# Substitutions in an antibody Fv modelled against a WxcM-like domain protein

The target was a WxcM-like domain-containing protein from an Acidobacteriota bacterium.

Target sequence: MSLNETRWIDIRHNDDARGTLTALEGDEFPFPVRRIFYMHGVPPGGERGAHAHRHTQQCLIAVAGAFRVDLSDGAATTTYVLDDPNRALYLPVMTWAHLRDFLPGTVALALCDTVYNPAHVVRSWDEYRRLVQETTSTR

Starting Fv, with VH and VL each numbered sequentially: VH: EVQLVESGGGLVQPGGSLRLSCAASEITDDNDFYRWVRQAPGKGLEWVSDILEDVIIGYADSVKGRFSISRDNSKNTMYLQMSDLRAEDTAVYYCARWVSTSDDKSVVWGQGTTVTVSS VL: DIQMTQSPASLSASVGDRVTISCQASQDVGNNLNWYQHKPGRAPKLLIFDIDILATGVPSRFSGSGSGTHFTLTISSLQPEDIATYYCLQEESLPHTFGGGTKVEIK

Predicted complex (target, then binder):
């Protein structure tokens, strides 16, 4: 709900002459993973997102390449650059997210704690702001 | 406002094939979620298949291996290819699309197309 | 597969009555529970999604409640146009499954 809960998660990894192995296991992750998806082959100028999820926590990882993500809580917006496969960006529920500026060859990975349900996606900015105000008011 | 029109239903013998189409009246976003639902005579609604953009989500157990959902974004049309049709596939088939705009959170349905499988 | 059991299978009530329809899931379905209205000769209509959120254009006499495995659709004051069969749908697990339906009639 609030951007102050957004954070980087450093992912344990091991480097040697064969390359890097990066792993997330057990209690290292902030939620049980129910869905994984990844975006690749995004054309120049392509964008993804511009929505929020009512019930889904997410982690985003640039497993190859780089992209930007704009996060909003309805009042403030913060831009993050994802370019490190050993770091995840945690998005709490009801975080408005917009992904842009994908470099060629980028693979953006998303880890989610729910299965996909189109009814849980808020695609209207005006509706998003209304929902965020209602939640804050009802504390 | 998006409208959906199903077509391709008809009478077919057991073991036959049909391809159902679901054409949308307006250009849709790549993030669109489409669904097939059917109702056999005297029965309730049965979920058949979903597709998210061009990624197949799944199929009902009763049609797995025989039906294939797909989308053609250039024609703004979703398809249900039905093979090895059986008497129990006789139903009205509806397509559905999620709508989520600033003023509209709903599901748009077609009017239905009837498939009859009879020897 | 998650089995969805609706009760009652049918009911008759008078105009103005409060009507309650229940839906029981064989497993926890989280927030992935919708309600549909289906009138003969017409396409189904989404009434409620996410357990308790009314779809656009649905009258406020409809409400949803529940959690986990047990869910309820309520019509606070039955109207003649509410004659239909009502279905719950779970979208937590594949295959997605409808309940068996509840036919609502006017006495």
């Amino acid at each position: 709900m609030s951007l102050n809960e957004t954070r980087w998660i450093d992912i344990r990894h091991n480097d040697d002459a064969r390359g890097t192995l990066t792993a997330l296991e057990g209690d290292e992750f902030p939620f049980p993973v129910r869905r994984i998806f990844y975006m690749h082959g995004v054309p120049p100028g392509g964008e993804r997102g511009a929505h929020a999820h009512r019930h889904t926590q997410q982690c985003l990882i640039a497993v190859a390449g780089a992209f930007r993500v704009d996060l909003s809580d309805g009042a403030a917006t913060t831009t993050y650059v994802l370019d490190d496969p050993n770091r995840a960006l945690y998005l709490p529920v009801m975080t408005w997210a917009h992904l842009r500026d994908f470099l060629p060859g980028t693979v953006a990975l998303a880890l989610c704690d729910t299965v996909y349900n189109p009814a849980h996606v808020v695609r209207s900015w005006d509706e998003y702001r209304r929902l965020v105000q209602e939640t804050t008011s009802t504390r | 406002e998006v409208q959906l029109v199903e077509s391709g239903g008809g009478l077919v013998q057991p073991g036959g094939s049909l391809r159902l189409s679901c054409a949308a009246s307006e250009i849709t976003d790549d993030n669109d979620f489409y669904r097939w639902v059917r109702q056999a005579p005297g029965k309730g609604l049965e979920w058949v298949s979903d597709i998210l953009e061009d990624v197949i989500i799944g199929y009902a157990d009763s049609v797995k291996g025989r039906f294939s959902i797909s989308r053609d974004n250039s024609k703004n049309t979703m398809y249900l290819q039905m093979s090895d049709l059986r008497a129990e596939d006789t139903a009205v088939y509806y397509c559905a699309r999620w709508v989520s705009t600033s003023d509209d959170k709903s599901v748009v349905w077609g009017q239905g197309t009837t498939v009859t499988v009879s020897s | 597969d998650i089995q969805m059991t609706q009760s009652p299978a049918s009911l008759s009530a008078s105009v103005g009555d409060r009507v309650t329809i229940s839906c029981q899931a064989s497993q926890d379905v989280g927030n992935n529970l919708n309600w549909y209205q289906h009138k003969p000769g017409r396409a189904p209509k989404l009434l409620i999604f996410d357990i308790d959120i009314l779809a656009t254009g649905v009258p406020s006499r409809f409400s949803g409640s529940g959690s986990g495995t047990h869910f309820t659709l309520t019509i606070s004051s039955l109207q003649p146009e509410d004659i239909a069969t009502y279905y719950c749908l779970q979208e937590e697990s594949l295959p997605h499954t409808f309940g068996g339906g509840t036919k609502v009639e006017i006495k």

All structures and effects on binding came from a prediction model, and none was measured.

(1) Binding was evaluated for VL E92L, which was predicted to weaken it. Glu92, in CDR-L3, had formed a salt bridge with Arg34 on a target strand, and with leucine there the Fv could not be placed reliably. An uncharged side chain cannot pair with arginine, which probably explains the loss. The starting sequence remained the working design.

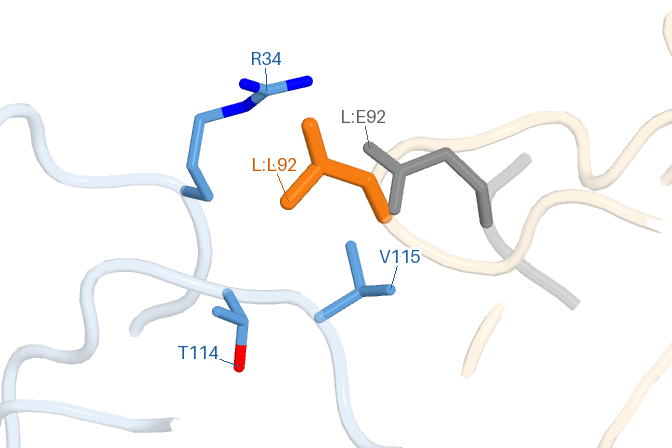
VL E92L near target Arg34, Thr114 and Val115, with the old side chain in gray, the new one in orange and target residues in blue. Only one of the repeated predictions is pictured each time, with dashes for its possible hydrogen bonds; some don't hold up in repeat predictions, and the text doesn't count them.

(2) With VL E91D in place, the candidate outperformed the working design in predicted binding. Glu91, also in CDR-L3, had hydrogen-bonded to and lain against Asn117 in a target loop. Aspartate kept the hydrogen bond but not the packing. The contacts did not explain the gain, although a shorter side chain may give up less freedom on binding. E91D was carried forward.

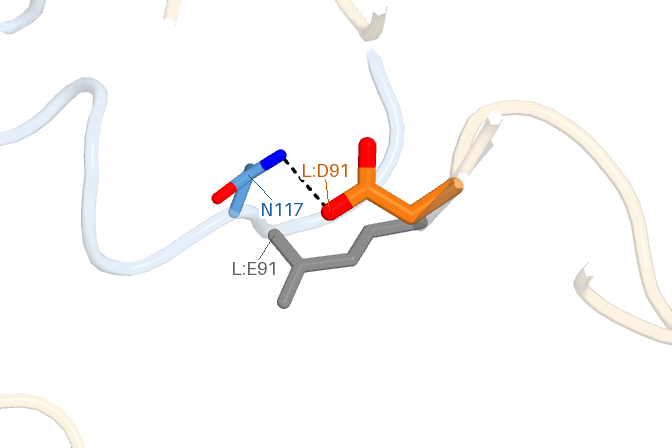
VL E91D beside target Asn117.

(3) In the model, VL D50L appeared to leave the Fv much worse at binding the target. Asp50, in CDR-L2, had hydrogen-bonded to target His55 and rested against both His55 and His120. The candidate had no dependable binding mode. Leucine is similar in shape but offers no polar group, suggesting that this histidine pair called for a hydrogen-bonding partner. It was not retained.

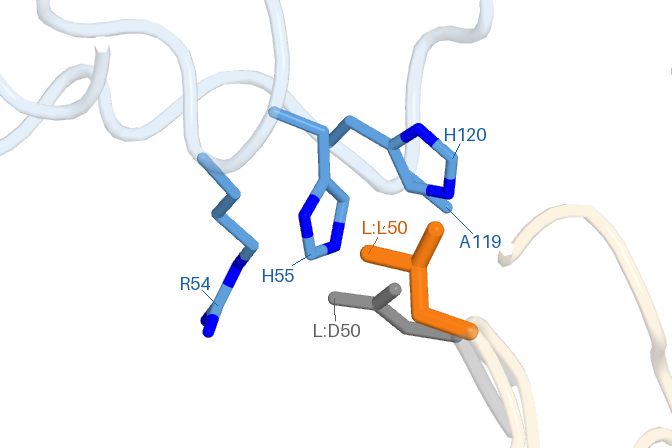
VL D50L, overlaid on the earlier design's pose, with target Arg54, His55, Ala119 and His120.

(4) The complex formed with the candidate bearing VH T101W and VL F49Y was predicted to be far looser than that of the working design. VH Thr101, in CDR-H3, had only grazed target Glu127, while the framework residue VL Phe49 had packed against target Ala119. The new complex was too uncertain to interpret. Either the bulky indole or a hydroxyl near the alanine could have been responsible, and neither substitution was kept.

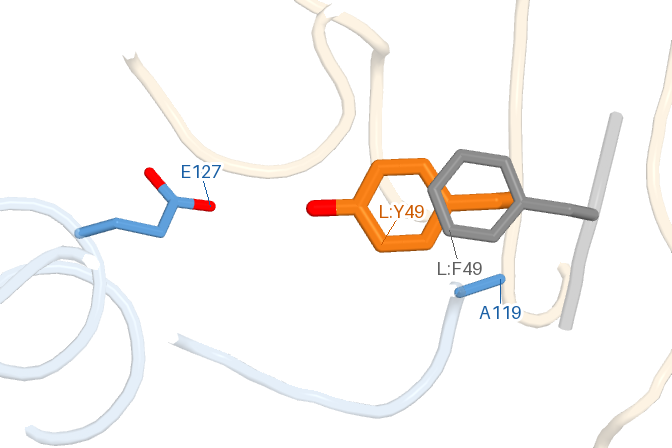
VL F49Y with target Ala119 and Glu127.

(5) The candidate carrying VH D30Q and VL F49L was predicted to bind far less tightly than the working design, and its position on the target was unresolved. VH Asp30, in CDR-H1, had been marginally in contact with target Arg123, and glutamine removed its charge. Leucine removed the VL ring that covered target Ala119. Both candidates lacking Phe49 thus fared badly, but each had a second substitution that could account for this. The pair was discarded.

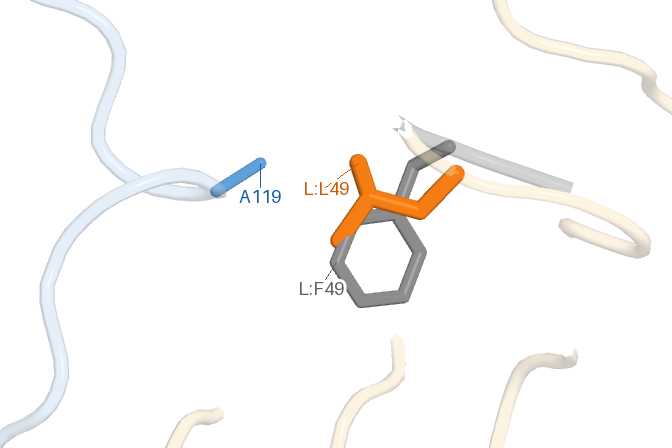
VL F49L beside target Ala119.

(6) Binding was evaluated for VL D50R, which was predicted to impair it severely. No reliable arrangement replaced the contacts of Asp50 with target His55 and His120. The substitution put a long, positive side chain close to target Arg54, so crowding and repulsion were both plausible causes. Asp50 stayed in the working design.

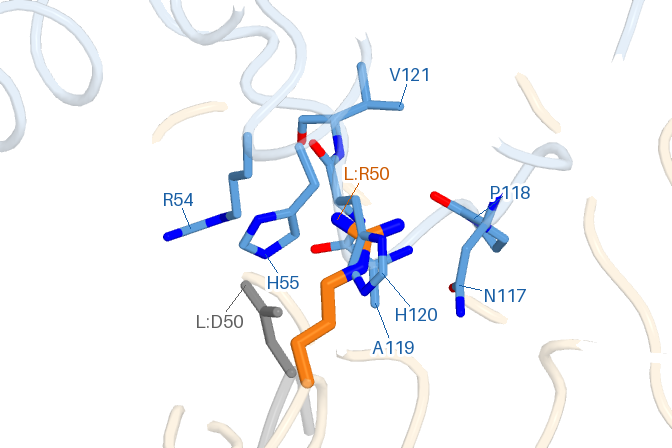
VL D50R, overlaid on the earlier design's pose, with target Arg54, His55 and Asn117 through Val121.

(7) With VL I53P in place, the candidate fell far short of the working design in predicted binding. Ile53, in CDR-L2, had lain against target Arg54, and the model could not settle on a complex for the variant. Proline restricts the backbone and lacks an amide hydrogen, so it may have distorted the loop that also carries VL Asp50. It was not adopted.

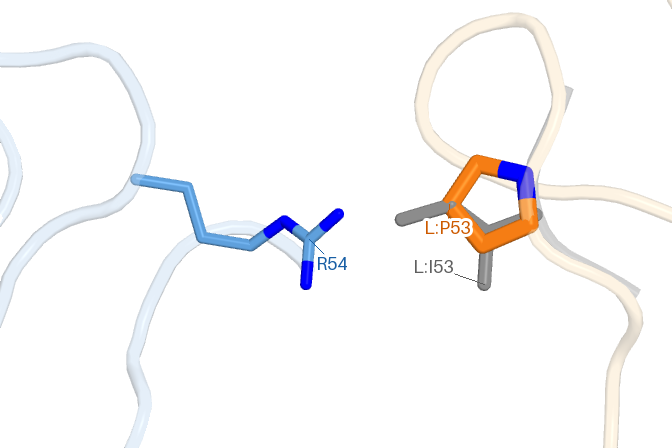
VL I53P beside target Arg54.

(8) In the model, VL D91Y appeared to leave the Fv much poorer at binding, with no well-defined complex. Asp91 had hydrogen-bonded to target Asn117, as glutamate had before it. Tyrosine can also form hydrogen bonds, but its large ring probably could not fit where the two acids had. Asp91 was retained.

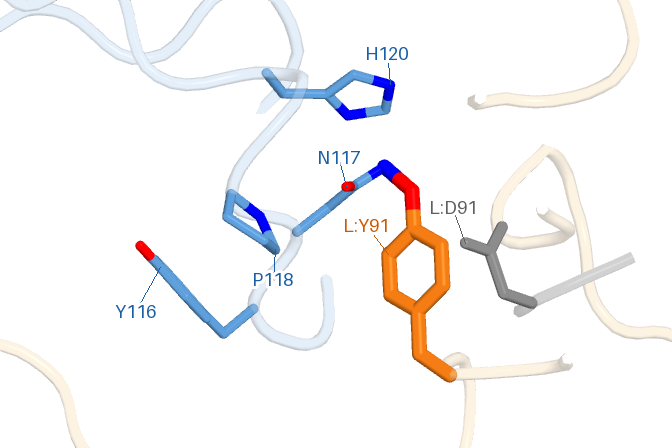
VL D91Y with target Tyr116, Asn117, Pro118 and His120.

(9) The complex between the target and the candidate bearing VH W98I was likely far looser than that of the working design, according to the prediction. Trp98, in CDR-H3, had covered Pro118 and Ala119 in a short target helix, and the variant found no convincing placement. Aromatic faces stack well on proline, and the smaller isoleucine probably could not cover this nonpolar patch. Trp98 was kept.

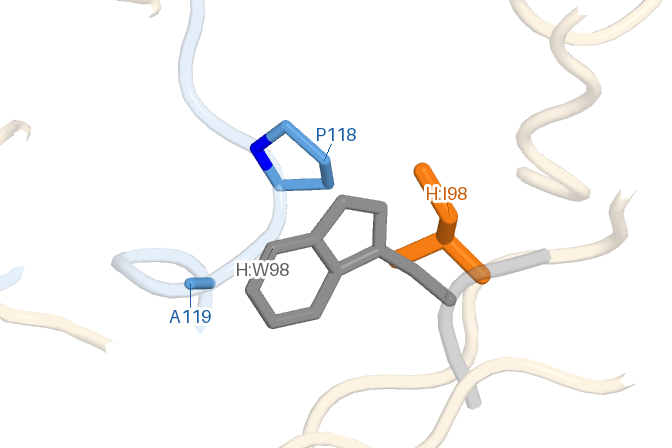
VH W98I with target Pro118 and Ala119.

(10) The candidate combining VH L52F and VH S100G was predicted to bind much less tightly than the working design. Leu52, in CDR-H2, had packed against target Tyr116, and Ser100, in CDR-H3, had just brushed target Val121. The variant's contacts could not be established. Phenylalanine may have crowded the tyrosine, or glycine may have loosened CDR-H3, but the effects were not separable. Both were dropped.

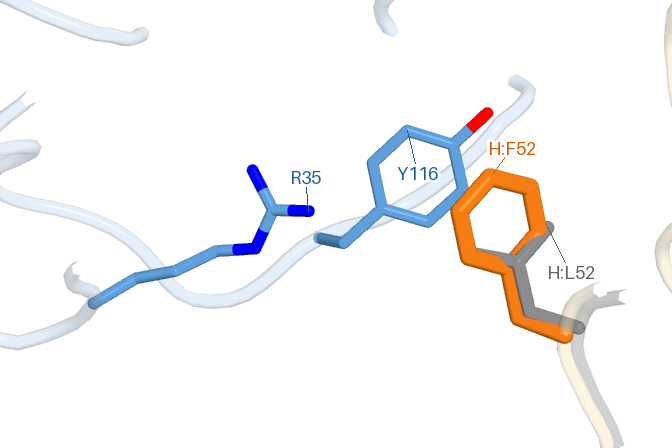
VH L52F with target Arg35 and Tyr116.

(11) Binding was evaluated for VH S102D with VL I53T, which together were predicted neither to help nor to hurt appreciably. VH Ser102, in CDR-H3, had lightly touched target Ser124, Glu127 and Arg130. Aspartate gained a hydrogen bond to Ser124 but sat near the like charge of target Asp126. VL Thr53 lost the packing on target Arg54. Gains and losses may have cancelled, but the result suggested that proline's effect at VL 53 went beyond losing that contact. The working design was unchanged.

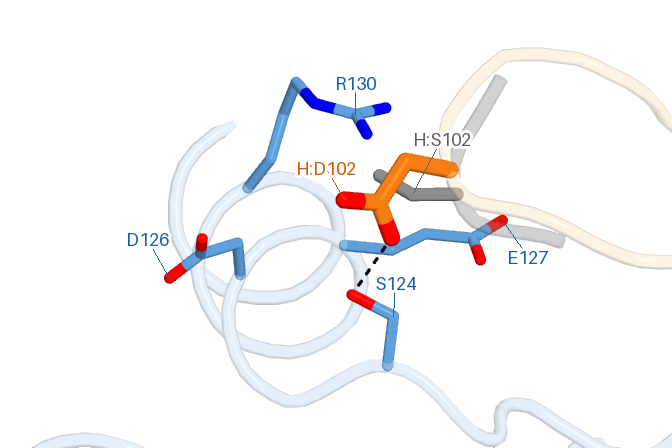
VH S102D with target Ser124, Asp126, Glu127 and Arg130.

(12) With VH V107W and VL D50S in place, the candidate surpassed the working design in predicted binding. Neither valine nor tryptophan at VH 107, in CDR-H3, made a persistent target contact. VL Ser50 kept the hydrogen bond to target His55 and the packing on His120, but no longer packed on His55. Elsewhere, VH Trp98 lost its packing on target Pro118, and VL Asn31 its backbone hydrogen bond to His120. These changes did not account for the improvement. Both substitutions were carried forward.

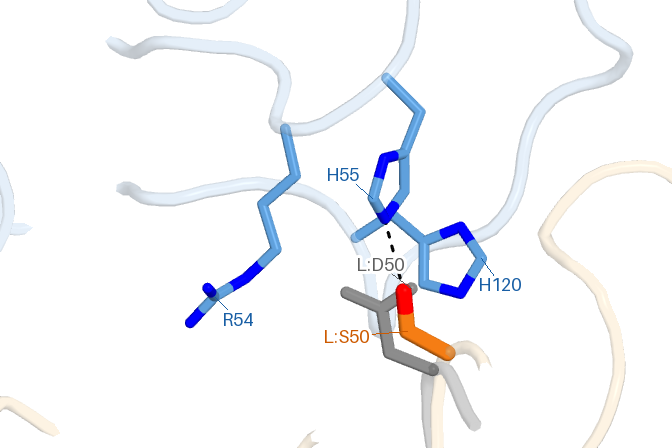
VL D50S with target Arg54, His55 and His120.

(13) In the model, the reversion VL S50D appeared to leave the Fv about as good at binding as before. Aspartate regained the packing on target His55, and both residues hydrogen-bonded to it. A small polar side chain therefore seemed sufficient, with or without charge. By inference, the preceding gain came mainly from VH Trp107, perhaps through the shape of CDR-H3. Ser50 remained in the working design.

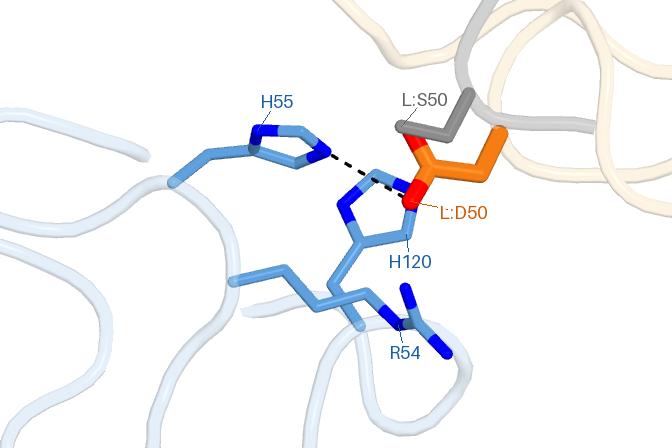
VL S50D with target Arg54, His55 and His120.

(14) The complex formed with the candidate bearing VH F33D was predicted to be tighter than that of the working design. Phe33, in CDR-H1, had at this stage packed only on target Pro118. Aspartate kept that contact and both packed against and hydrogen-bonded to target Tyr116. In addition, VH Asn31 gained a hydrogen bond to target Arg123, and VH Glu53 gained a salt bridge with target Arg35 and packing on Tyr116, while VL Ser50 lost its packing on target His120. The smaller, polar residue may have let VH settle closer around the tyrosine. F33D was carried forward.

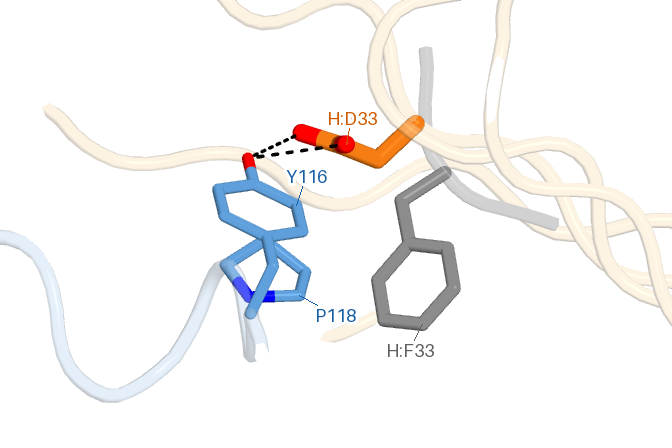
VH F33D with target Tyr116 and Pro118.

(15) The VH K105V candidate was predicted to bind about as tightly as the working design. Lys105, in CDR-H3, had packed against and formed a salt bridge with Glu127 on a target helix, but it also lay near the positive target Arg130. Valine made no lasting contact. Relief of that repulsion may have offset the lost ion pair. Lys105 was left in place.

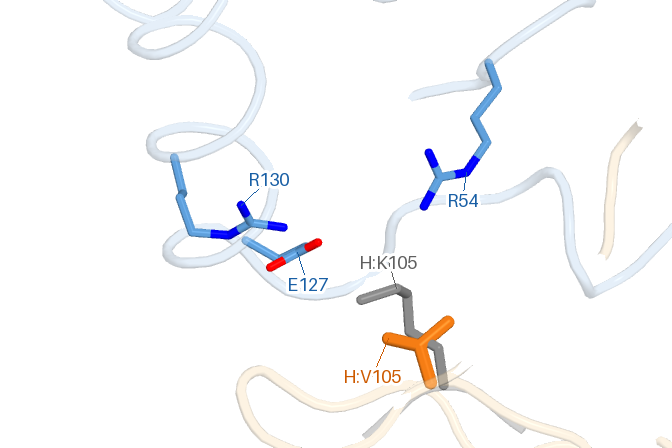
VH K105V with target Arg54, Glu127 and Arg130.

(16) Binding was evaluated for VH T101P, which had little predicted effect. Thr101 had only skimmed target Ser124 and Glu127, and proline had no stable contact. This part of CDR-H3 apparently contributed little directly and could accept a constrained backbone. The substitution was not taken up.

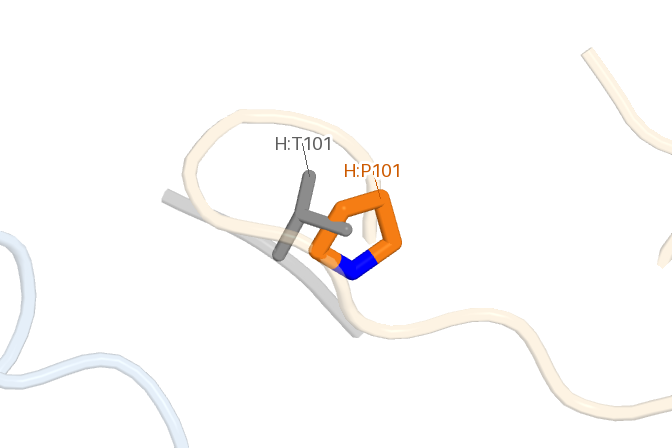
Close-up of VH T101P, with no target residue near enough to be drawn.

(17) With VL S50R in place, the candidate greatly underperformed the working design in predicted binding. Like serine, arginine hydrogen-bonded to target His55, and it also packed on Arg54, His55 and His120. VL Asn32 gained a hydrogen bond to His120, while VL Asn31 lost the backbone bond to it that had re-formed. However, Arg50 lay close to the positive charge of target Arg54, and repulsion probably outweighed the added contacts, consistent with D50R. Ser50 was kept.

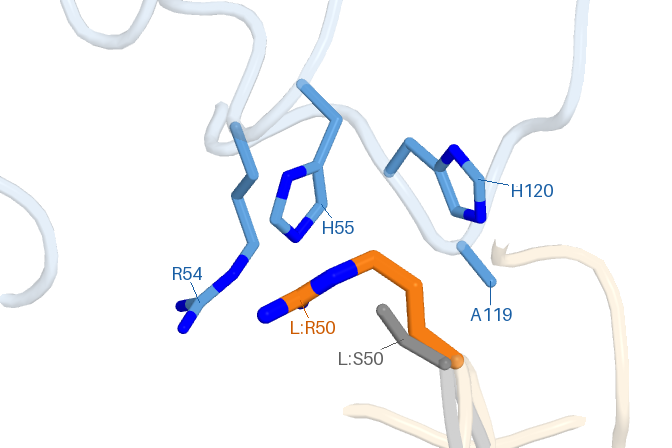
VL S50R with target Arg54, His55, Ala119 and His120.

The best design was candidate 14, carrying VH F33D and V107W and VL D50S and E91D. It was predicted to bind far better than the starting Fv, with a confidently modelled interface in which VH Trp107 and Trp98 both packed on target Pro118.

Final sequence: VH: EVQLVESGGGLVQPGGSLRLSCAASEITDDNDDYRWVRQAPGKGLEWVSDILEDVIIGYADSVKGRFSISRDNSKNTMYLQMSDLRAEDTAVYYCARWVSTSDDKSWVWGQGTTVTVSS VL: DIQMTQSPASLSASVGDRVTISCQASQDVGNNLNWYQHKPGRAPKLLIFSIDILATGVPSRFSGSGSGTHFTLTISSLQPEDIATYYCLQDESLPHTFGGGTKVEIK

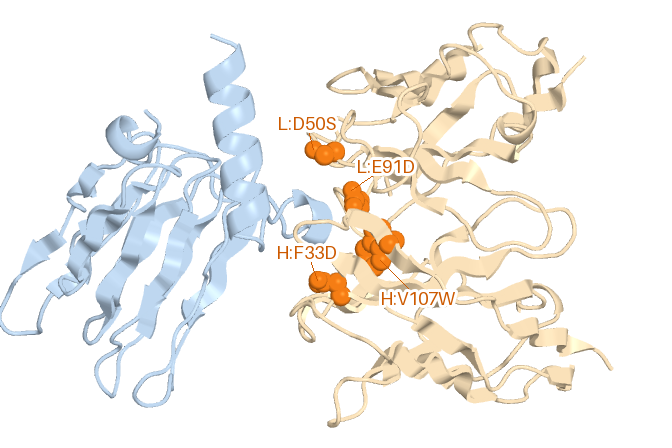
The final complex, with the target in pale blue, the Fv in pale orange and side chains that differ from the start as orange spheres.

Overall, the predictions favored an interface centered on target Tyr116 through His120. Short acids at VH 33 and VL 91 supplied hydrogen bonds to Tyr116 and Asn117, and tryptophans at VH 98 and 107 suited the nonpolar patch at Pro118 and Ala119. VH Leu52 against Tyr116 and VL Phe49 against Ala119 appeared worth keeping, although they were changed only in pairs with other positions. Around this center, the model favored an acid at VL 92 for target Arg34 and a small polar residue at VL 50 for target His55, and the best design also paired VH Glu53 with target Arg35. VH 101 and 105 tolerated proline and valine, respectively. The predictions argued against leucine or arginine at VL 50, proline at VL 53, a bulky ring at VL 91, and a smaller aliphatic residue at VH 98 or an uncharged, nonpolar one at VL 92.